Target, the PurS subunit of phosphoribosylformylglycinamidine synthase from Bacteria candidate phyla: MFKVKIYISLKEGVADPQGITIKNALDSLGYSGVERVRYGKYLQVYLKNSDKKKLQKKIDDMCKKILVNPVIESYEYEIEEVK

Starting binder, a nanobody: QVQLQESGGGTVQPGGSLKLSCSAAPELTLSDYNAGWFRQAPGQEREFVAGIRPIGGSTYYADSVKGRFTISRDNAMNAVYLQMNSVKAEDTAVYYCAASRARFSGNSDYLVDYWGQGTQVTVSS

Structure prediction before any mutation:
């Protein structure tokens, strides 16, 4: 079984209202030195055993179709084989 | 259909320096990918050398090249570079540019989305 760890974040220059809200809350609570907060998604997708060559295309297809908005988000992933 | 093109390969003396370049076609925005370099010596498996992440620009290296090689990216030129310093005989290989949504590792060449054609680096006295 493959555990696919997918890291999704907003592209540079894209507005991040959730990150801004979190930074404002940290400032209000007295945390100094917080320059910026960027909000993102982390997904763990568990896939049954399959051909490794097909695995890359399957992951990219899922990201492009549903998991990631390619206009405003960037992504990268790691694959871990698990029992 | 999208290509990565390496340049800058050649012969260099031990202890010398060489800079490799890789340009991506306009339809491939290299800054959206892990961009980097693999190498293959004769009779050996292709091995990871260096990578730069799509977000934040964090760099990472194989242990064998840490402190000697530096990877960089120029987003305006849609290019990635490998500065090779203090080269050794064991650095002799064909160097391949690579781009991938997956992070590079020693056994991740099957996850690479795009490969270059390779450029020969030869370290000889």
């Amino acid at each position: 079984m493959f555990k696919v760890k997918i890291y999704i974040s907003l592209k540079e220059g894209v507005a991040d209202p959730q990150g801004i809200t979190i930074k404002n809350a940290l400032d209000s609570l007295g945390y100094s030195g917080v320059e910026r907060v960027r909000y993102g998604k982390y997904l763990q997708v568990y896939l049954k055993n399959s051909d490794k060559k097909k695995l890359q295309k399957k992951i990219d297809d899922m990201c492009k179709k549903i998991l990631v908005n390619p206009v405003i988000e960037s992504y990268e992933y790691e694959i871990e084989e698990v029992k | 259909q999208v290509q990565l093109q390496e340049s800058g390969g050649g012969t260099v003396q031990p202890g010398g320096s060489l800079k490799l370049s890789c340009s991506a076609a306009p339809e491939l925005t290299l800054s959206d990918y892990n961009a980097g370099w693999f190498r293959q010596a004769p009779g050996q498996e292709r091995e990871f050398v260096a990578g730069i992440r799509p977000i934040g620009g964090s760099t990472y290296y194989a242990d064998s090249v840490k402190g000697r090689f530096t990877i960089s990216r120029d987003n305006a030129m849609n290019a990635v570079y490998l500065q090779m310093n203090s080269v050794k005989a064991e650095d002799t290989a064909v160097y391949y540019c690579a781009a991938s949504r997956a992070r590079f590792s020693g056994n991740s060449d099957y996850l690479v989305d795009y490969w270059g054609q390779g450029t020969q680096v030869t370290v000889s006295s």

The site centres on the target strand from Ser74 to Ile79, which carries the acidic Glu76 and Glu78. Nearby lie a second strand bearing Tyr7 and Ser9 and a helix bearing Lys52, Gln56 and Asp60. The binder's CDR3 loop makes backbone hydrogen bonds with target Tyr77 and reaches the helix, while CDR1 and CDR2 meet target Glu76.

Numbering runs sequentially along each chain and follows no antibody scheme. All structures and binding changes here are computed predictions, unconfirmed by measurement. Each candidate is built on and compared with the reference, the best design so far.

## Candidate 1: A102L

Binder Ala102 in CDR3 rests against target Tyr77. Could A102L give the binder a tighter hold? Yes, a tighter hold is predicted, and this becomes the reference.

Leucine reaches target Glu78 and Ile79 as well as Tyr77, probably covering surface that alanine leaves bare. Elsewhere, binder Asp109 gains a salt bridge to target Lys52, while some hydrogen bonds to target Gln56 disappear.

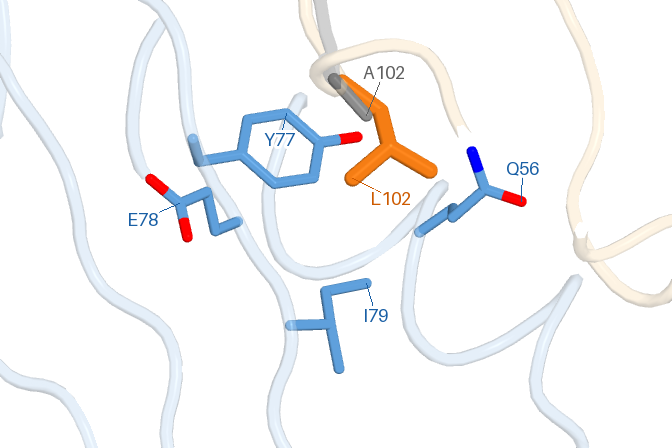
A102L, with the old side chain in gray, the new in orange, and target Gln56, Tyr77, Glu78 and Ile79 in blue. The close-ups each come from a single predicted structure, whose polar contacts are dashed; the text follows the consensus of the predictions, so the two can differ.

## Candidate 2: R101K

Binder Arg101 in CDR3 lies against target Tyr75 and Tyr77 and hydrogen-bonds to both backbones. Is R101K likely to harm binding? No, it is predicted to be neutral, and the reference stays.

Lysine keeps the packing and the backbone pairing with Tyr77. It loses the bond to Tyr75, which apparently contributes little.

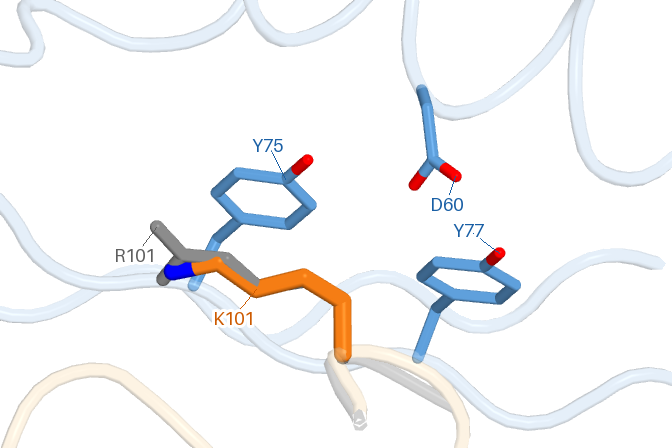
R101K with target Asp60, Tyr75 and Tyr77.

## Candidate 3: N34P

Binder Asn34 in CDR1 hydrogen-bonds to target Glu76. Is the N34P variant worse at binding than the reference? Yes, it is predicted to be far worse.

Proline touches Glu76 but cannot donate a hydrogen bond, and binder Arg53 loses its salt bridge to the same glutamate. Depriving this charged group of both partners may explain the drop.

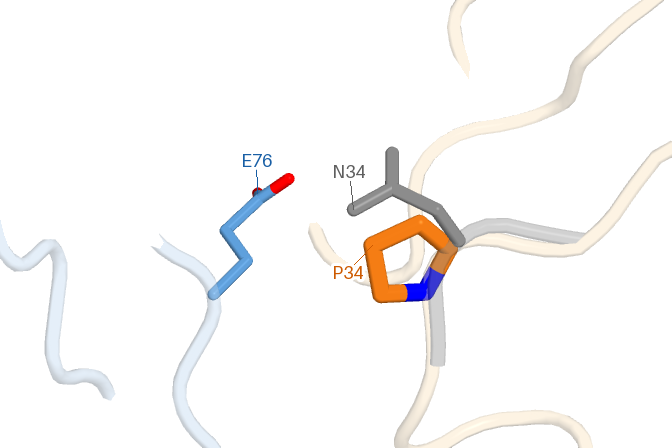
N34P with target Glu76.

## Candidate 4: L102D

Binder Leu102 covers target Tyr77, Glu78 and Ile79. Could L102D tighten the hold? No, the predicted hold is far looser.

The binder cannot be placed reliably, so its new contacts are unknown. Aspartate plausibly sacrifices hydrophobic packing while bringing a negative charge close to Glu78.

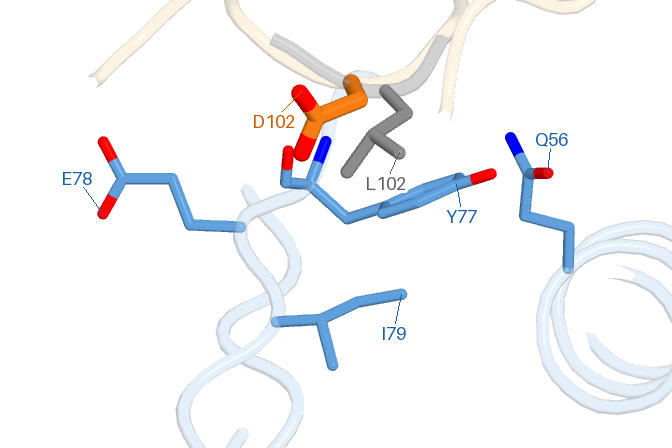
L102D with target Gln56, Tyr77, Glu78 and Ile79.

## Candidate 5: P54K

Binder Pro54 in CDR2 sits against target Glu76. Is P54K likely to harm binding? Yes, it is expected to be harmful.

Lysine hydrogen-bonds to target Ser9 and Ser74 and lies along Ser74 to Glu76. However, binder Arg53 loses its salt bridge to Glu76, and binder Arg101 its bond to Tyr75. The new hydrogen bonds may not repay the lost charge pair.

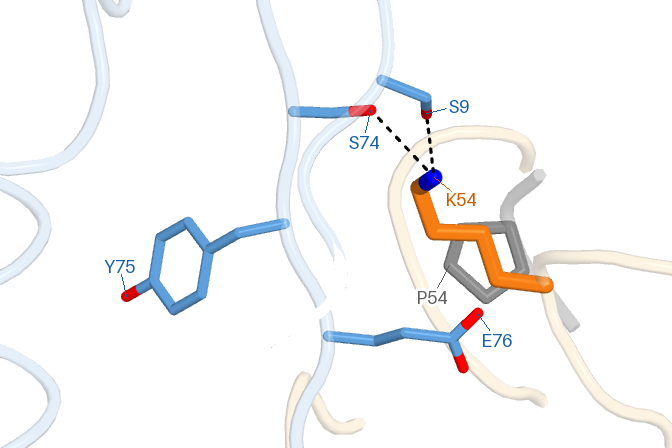
P54K with target Ser9, Ser74, Tyr75 and Glu76.

## Candidate 6: N34D, P54R, R103M

Binder Asn34 and Pro54 meet target Glu76, while Arg103 in CDR3 forms salt bridges with target Glu76 and Glu78 and pairs with the Tyr77 backbone. Is the variant with N34D, P54R and R103M worse than the reference? Yes, its computed binding is far worse.

No dependable bound arrangement emerges. Adding an acid near Glu76 while removing Arg103 could upset the charge balance, but no single edit can be blamed.

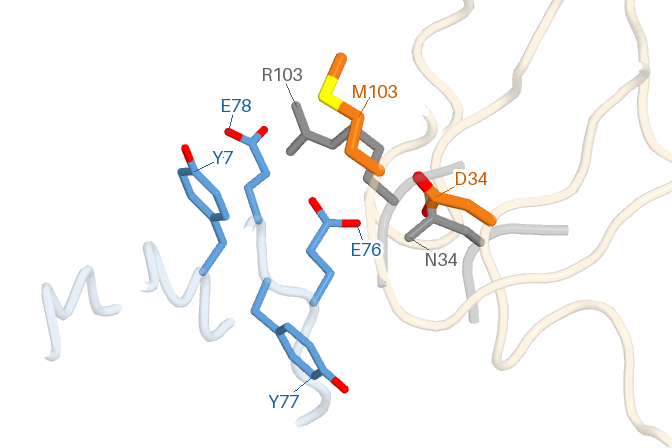
R103M and N34D with target Tyr7, Glu76, Tyr77 and Glu78.

## Candidate 7: R101K, L102A, L111V

In the binder's CDR3, Arg101 touches target Tyr75 and Tyr77, Leu102 spans target Tyr77 to Ile79, and Leu111 meets target Lys53 and Gln56. Could R101K, L102A and L111V together tighten the hold? No, the modelled hold is looser.

Lys101 loses the Tyr75 hydrogen bond, Ala102 reaches only Tyr77, and Val111 keeps its backbone bond to Gln56 but leaves Lys53. Binder Asp109 also parts from target Lys52. Given the earlier single edits, undoing A102L probably matters more than R101K, while the share of L111V is unknown.

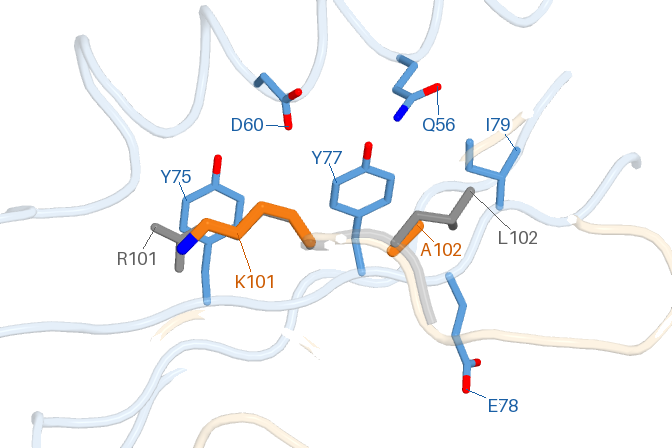
R101K and L102A with target Tyr75, Tyr77, Glu78 and Ile79.

## Candidate 8: N34P, P54L, R103W

Binder Asn34, Pro54 and Arg103 all contact target Glu76, and Arg103 also engages Tyr77 and Glu78. Is combining N34P, P54L and R103W likely to harm binding? No, it is predicted to help, and all three edits enter the reference.

Pro34 touches Glu76. Leu54 lies along target Ser74 to Glu76, and the backbones of binder Leu54 and Ile55 bond to Glu76. Trp103 keeps only the backbone pairing with Tyr77. Binder Arg53 now bridges both glutamates, and binder Asp32 touches target Lys11.

Glu76 thus has polar partners that it lacks with N34P alone, which may be why proline is tolerated here. The gain belongs to the combination.

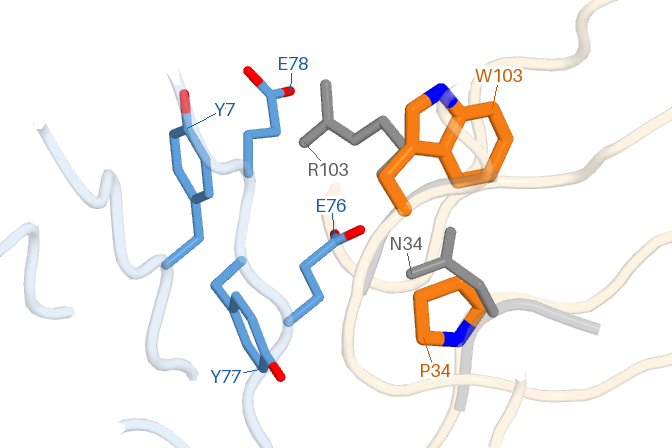
R103W and N34P with target Tyr7, Glu76, Tyr77 and Glu78.

## Candidate 9: R53L, N107M, L111Q

Binder Arg53 in CDR2 pairs with target Glu76 and Glu78. In CDR3, Asn107 grazes target Lys52, and Leu111 meets target Lys53 and Gln56. Is the variant with R53L, N107M and L111Q worse than the reference? Yes, predicted binding is far worse.

Leu53 only brushes Glu76, Met107 finds no lasting contact, and Gln111 preserves the contacts of leucine. The lost salt bridges are the likeliest cause, and new contacts from binder Trp103 to target Tyr7 and Glu76 apparently cannot compensate.

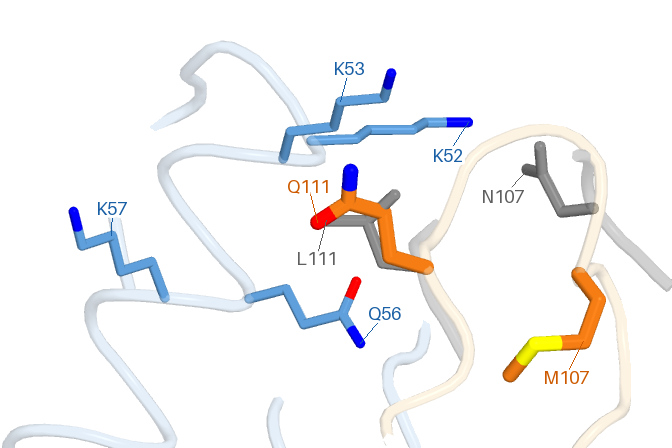
L111Q and N107M with target Lys52, Lys53, Gln56 and Lys57.

## Candidate 10: A35L, L102A

Binder Ala35 in CDR1 has no consistent target contact, whereas Leu102 touches target Gln56 and Tyr77 to Ile79. Could A35L with L102A give a tighter hold? No, a looser hold is expected.

Leu35 likewise stays off the target, Ala102 retains only Tyr77, and binder Asp32 stops resting on target Lys11. This again suggests that position 102 needs hydrophobic bulk, though A35L may add its own cost.

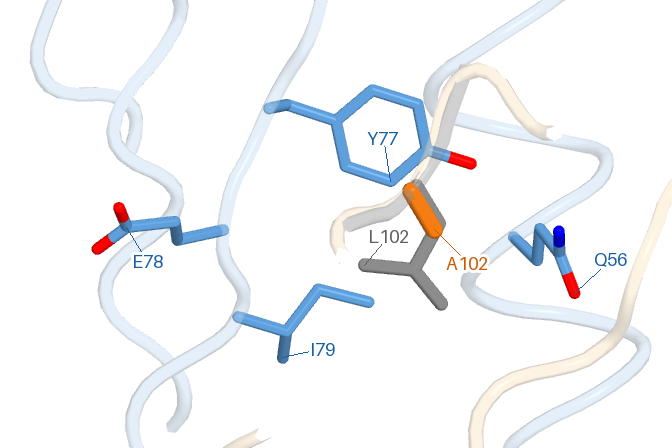
L102A with target Gln56, Tyr77, Glu78 and Ile79.

## Candidate 11: R53P

Binder Arg53 offers its positive charge to target Glu76 and Glu78. Is R53P likely to harm binding? Yes, the predicted harm is large.

Proline scarcely reaches Glu76, both salt bridges vanish, and binder Leu54 slips off target Ser74 and Tyr75. Nearby gains include a backbone bond from binder Gly56 to Glu76. This lone edit supports a central role for arginine, although proline may also reshape the loop.

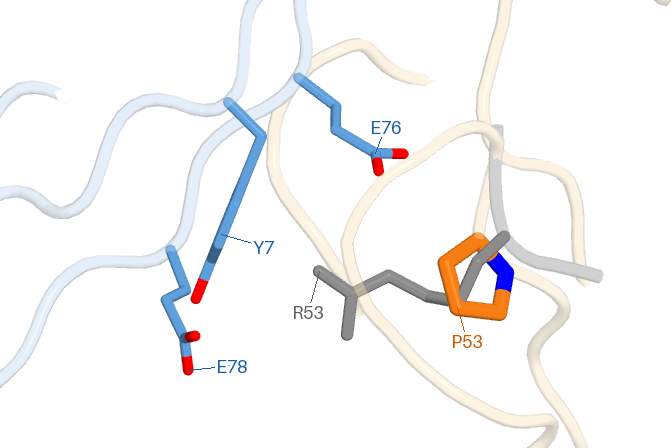
R53P with target Tyr7, Glu76 and Glu78.

## Candidate 12: D113P

Binder Asp113 in CDR3 lies near target Asp60, another negative charge. Is the D113P variant worse at binding than the reference? No, the two are predicted to be comparable, so Asp113 stays.

Proline removes the like-charge pairing and makes no stable contact. The repulsion may be weak, or proline may cost as much as it relieves.

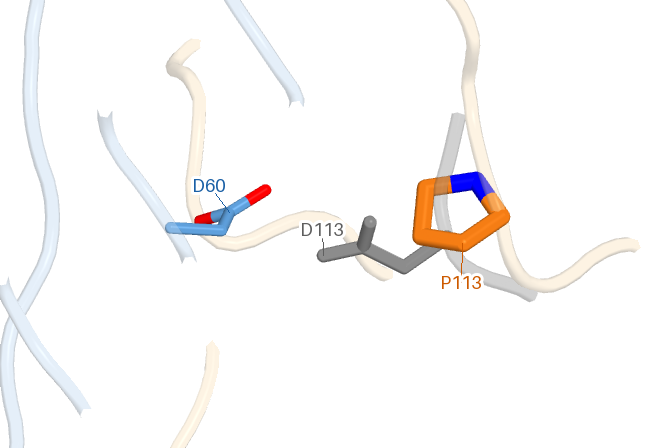
D113P with target Asp60.

## Candidate 13: N107D, S108K

In the binder's CDR3, Asn107 only skims target Lys52, and Ser108 has no regular target partner. Could N107D with S108K tighten the hold? Yes, the computed hold is tighter, and both edits join the reference.

Asp107 forms a salt bridge with Lys52, while Lys108 remains unengaged. The new charge pair is the probable reason, though neither edit is tested alone.

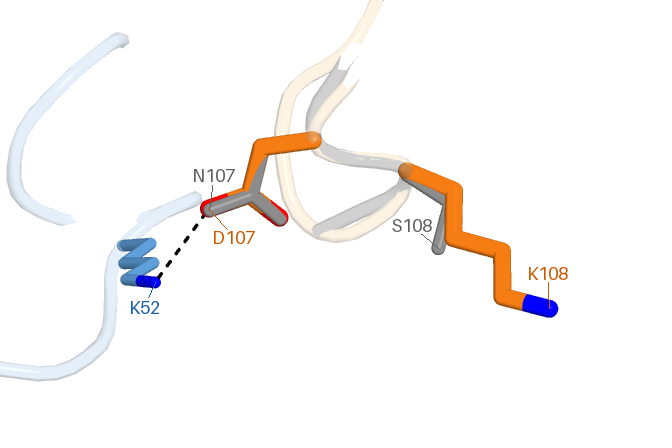
N107D and S108K with target Lys52.

## Candidate 14: L54K, Y110R

Binder Leu54 lines target Ser74 to Glu76, and Tyr110 in CDR3 rests on target Lys52, Gln56 and Ile79. Are L54K and Y110R together likely to harm binding? Yes, they are predicted to weaken it.

Lys54 hydrogen-bonds to target Ser9 and Ser74 but gives up packing against Tyr75 and Glu76. Arg110 merely grazes target Lys53 and Gln56. Binder Asp109 loses its bridge to Lys52 and sits near the like-charged target Asp51. Poorer packing and charge pairing probably both contribute.

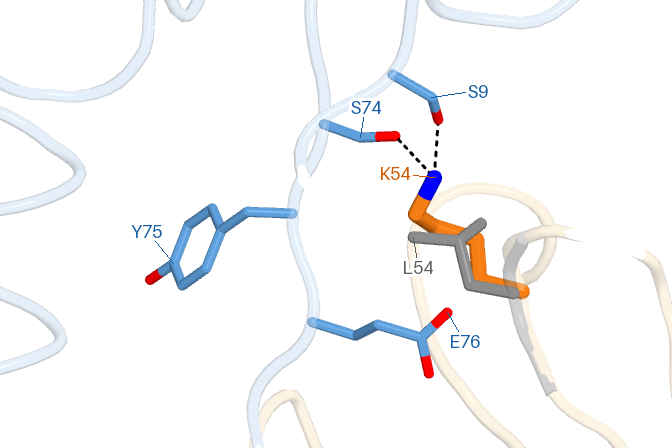
L54K with target Ser9, Ser74, Tyr75 and Glu76.

## Candidate 15: D32Y, P34R

In the binder's CDR1, Asp32 forms a salt bridge with target Lys11 and touches Ser74, while Pro34 rests on target Glu76. Is the variant with D32Y and P34R worse than the reference? Yes, its modelled binding is far worse.

Tyr32 touches Lys11 without pairing charges. Arg34 gains a salt bridge to Glu76, but binder Arg53 loses its own, along with its packing against target Glu78. The arginines may compete, so the new bridge comes at the expense of an established one.

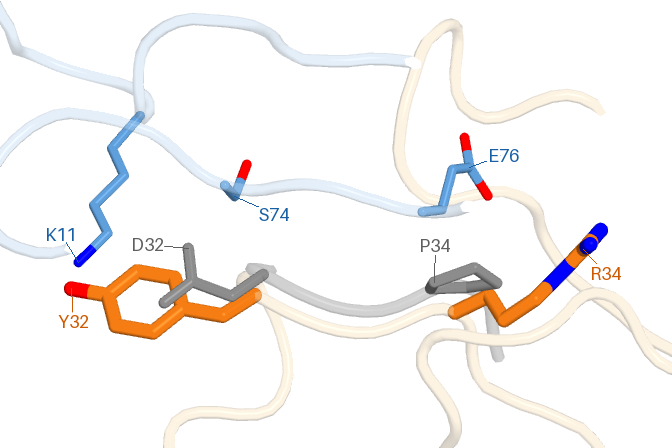
D32Y and P34R with target Lys11, Ser74 and Glu76.

## Candidate 16: D32Y, D113K

Binder Asp32 engages target Lys11 and Ser74, and binder Asp113 neighbours target Asp60. Could D32Y with D113K give a tighter hold? No, the prediction is a looser one.

Tyr32 still touches both residues but loses the salt bridge, and Lys113 forms no steady pair with Asp60. Since removing Asp113 is predicted to be neutral in candidate 12, the lost Lys11 bridge is the likelier cause.

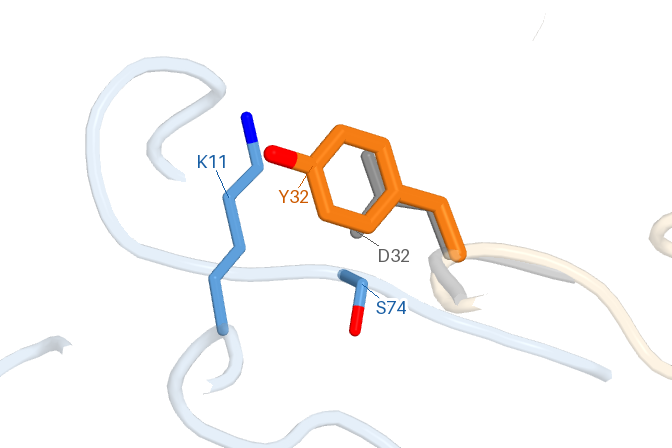
D32Y with target Lys11 and Ser74.

## Candidate 17: I55V, L102Q

Binder Ile55 in CDR2 covers target Tyr7, Ile8 and Ser9 and bonds through its backbone to Glu76. Binder Leu102 spans target Tyr77 to Ile79. Is I55V with L102Q likely to harm binding? Yes, harm is predicted, and the reference stands.

Val55 contacts Tyr7 and Glu76 but loses Ile8 and Ser9. Gln102 gains a hydrogen bond to target Gln56 but leaves Glu78. Reduced packing at either position could be responsible.

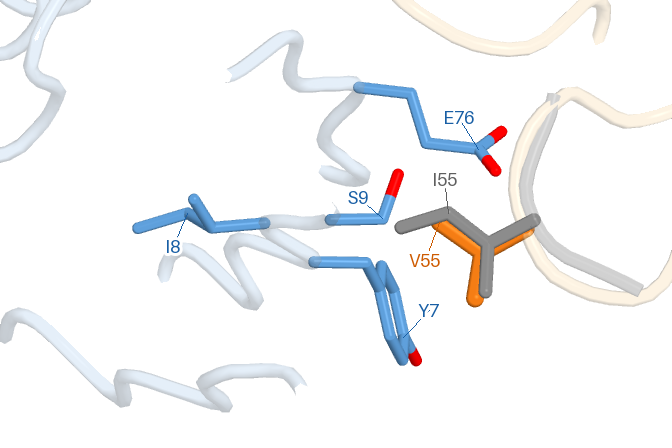
I55V with target Tyr7, Ile8, Ser9 and Glu76.

## What this target wants

The best design overall is candidate 13, predicted to bind far better than the start. It carries N34P, P54L, A102L, R103W, N107D and S108K.

Its sequence: QVQLQESGGGTVQPGGSLKLSCSAAPELTLSDYPAGWFRQAPGQEREFVAGIRLIGGSTYYADSVKGRFTISRDNAMNAVYLQMNSVKAEDTAVYYCAASRLWFSGDKDYLVDYWGQGTQVTVSS

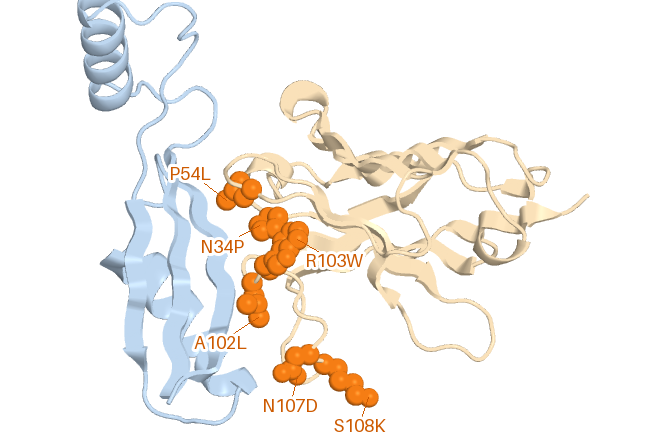
The final complex, with the target in pale blue, the binder in pale orange, and side chains that differ from the start as orange spheres.

The predictions favor a binder that pairs its backbone with target Tyr77, through positions 101 and 103, and surrounds that pairing with hydrophobic packing. Leucine at binder position 102 has the clearest support. Binder Leu54, Ile55 and Tyr110 also appear useful, though their evidence comes from combined edits. Position 101 accepts arginine or lysine, and position 113 accepts aspartate or proline.

They also favor well-placed opposite charges: binder Arg53 against target Glu76 and Glu78, binder Asp32 against target Lys11, and binder Asp107 and Asp109 against target Lys52. Every candidate seen to lose the bridge between Arg53 and Glu76 has weaker predicted binding.

The predictions argue against replacing Arg53, putting a small or acidic residue at 102, or placing lysine at 54, and probably against a competing arginine at 34. Proline at 34 is disfavored alone yet belongs to the best design alongside Leu54 and Trp103, so the binder residues around target Glu76 are best judged together.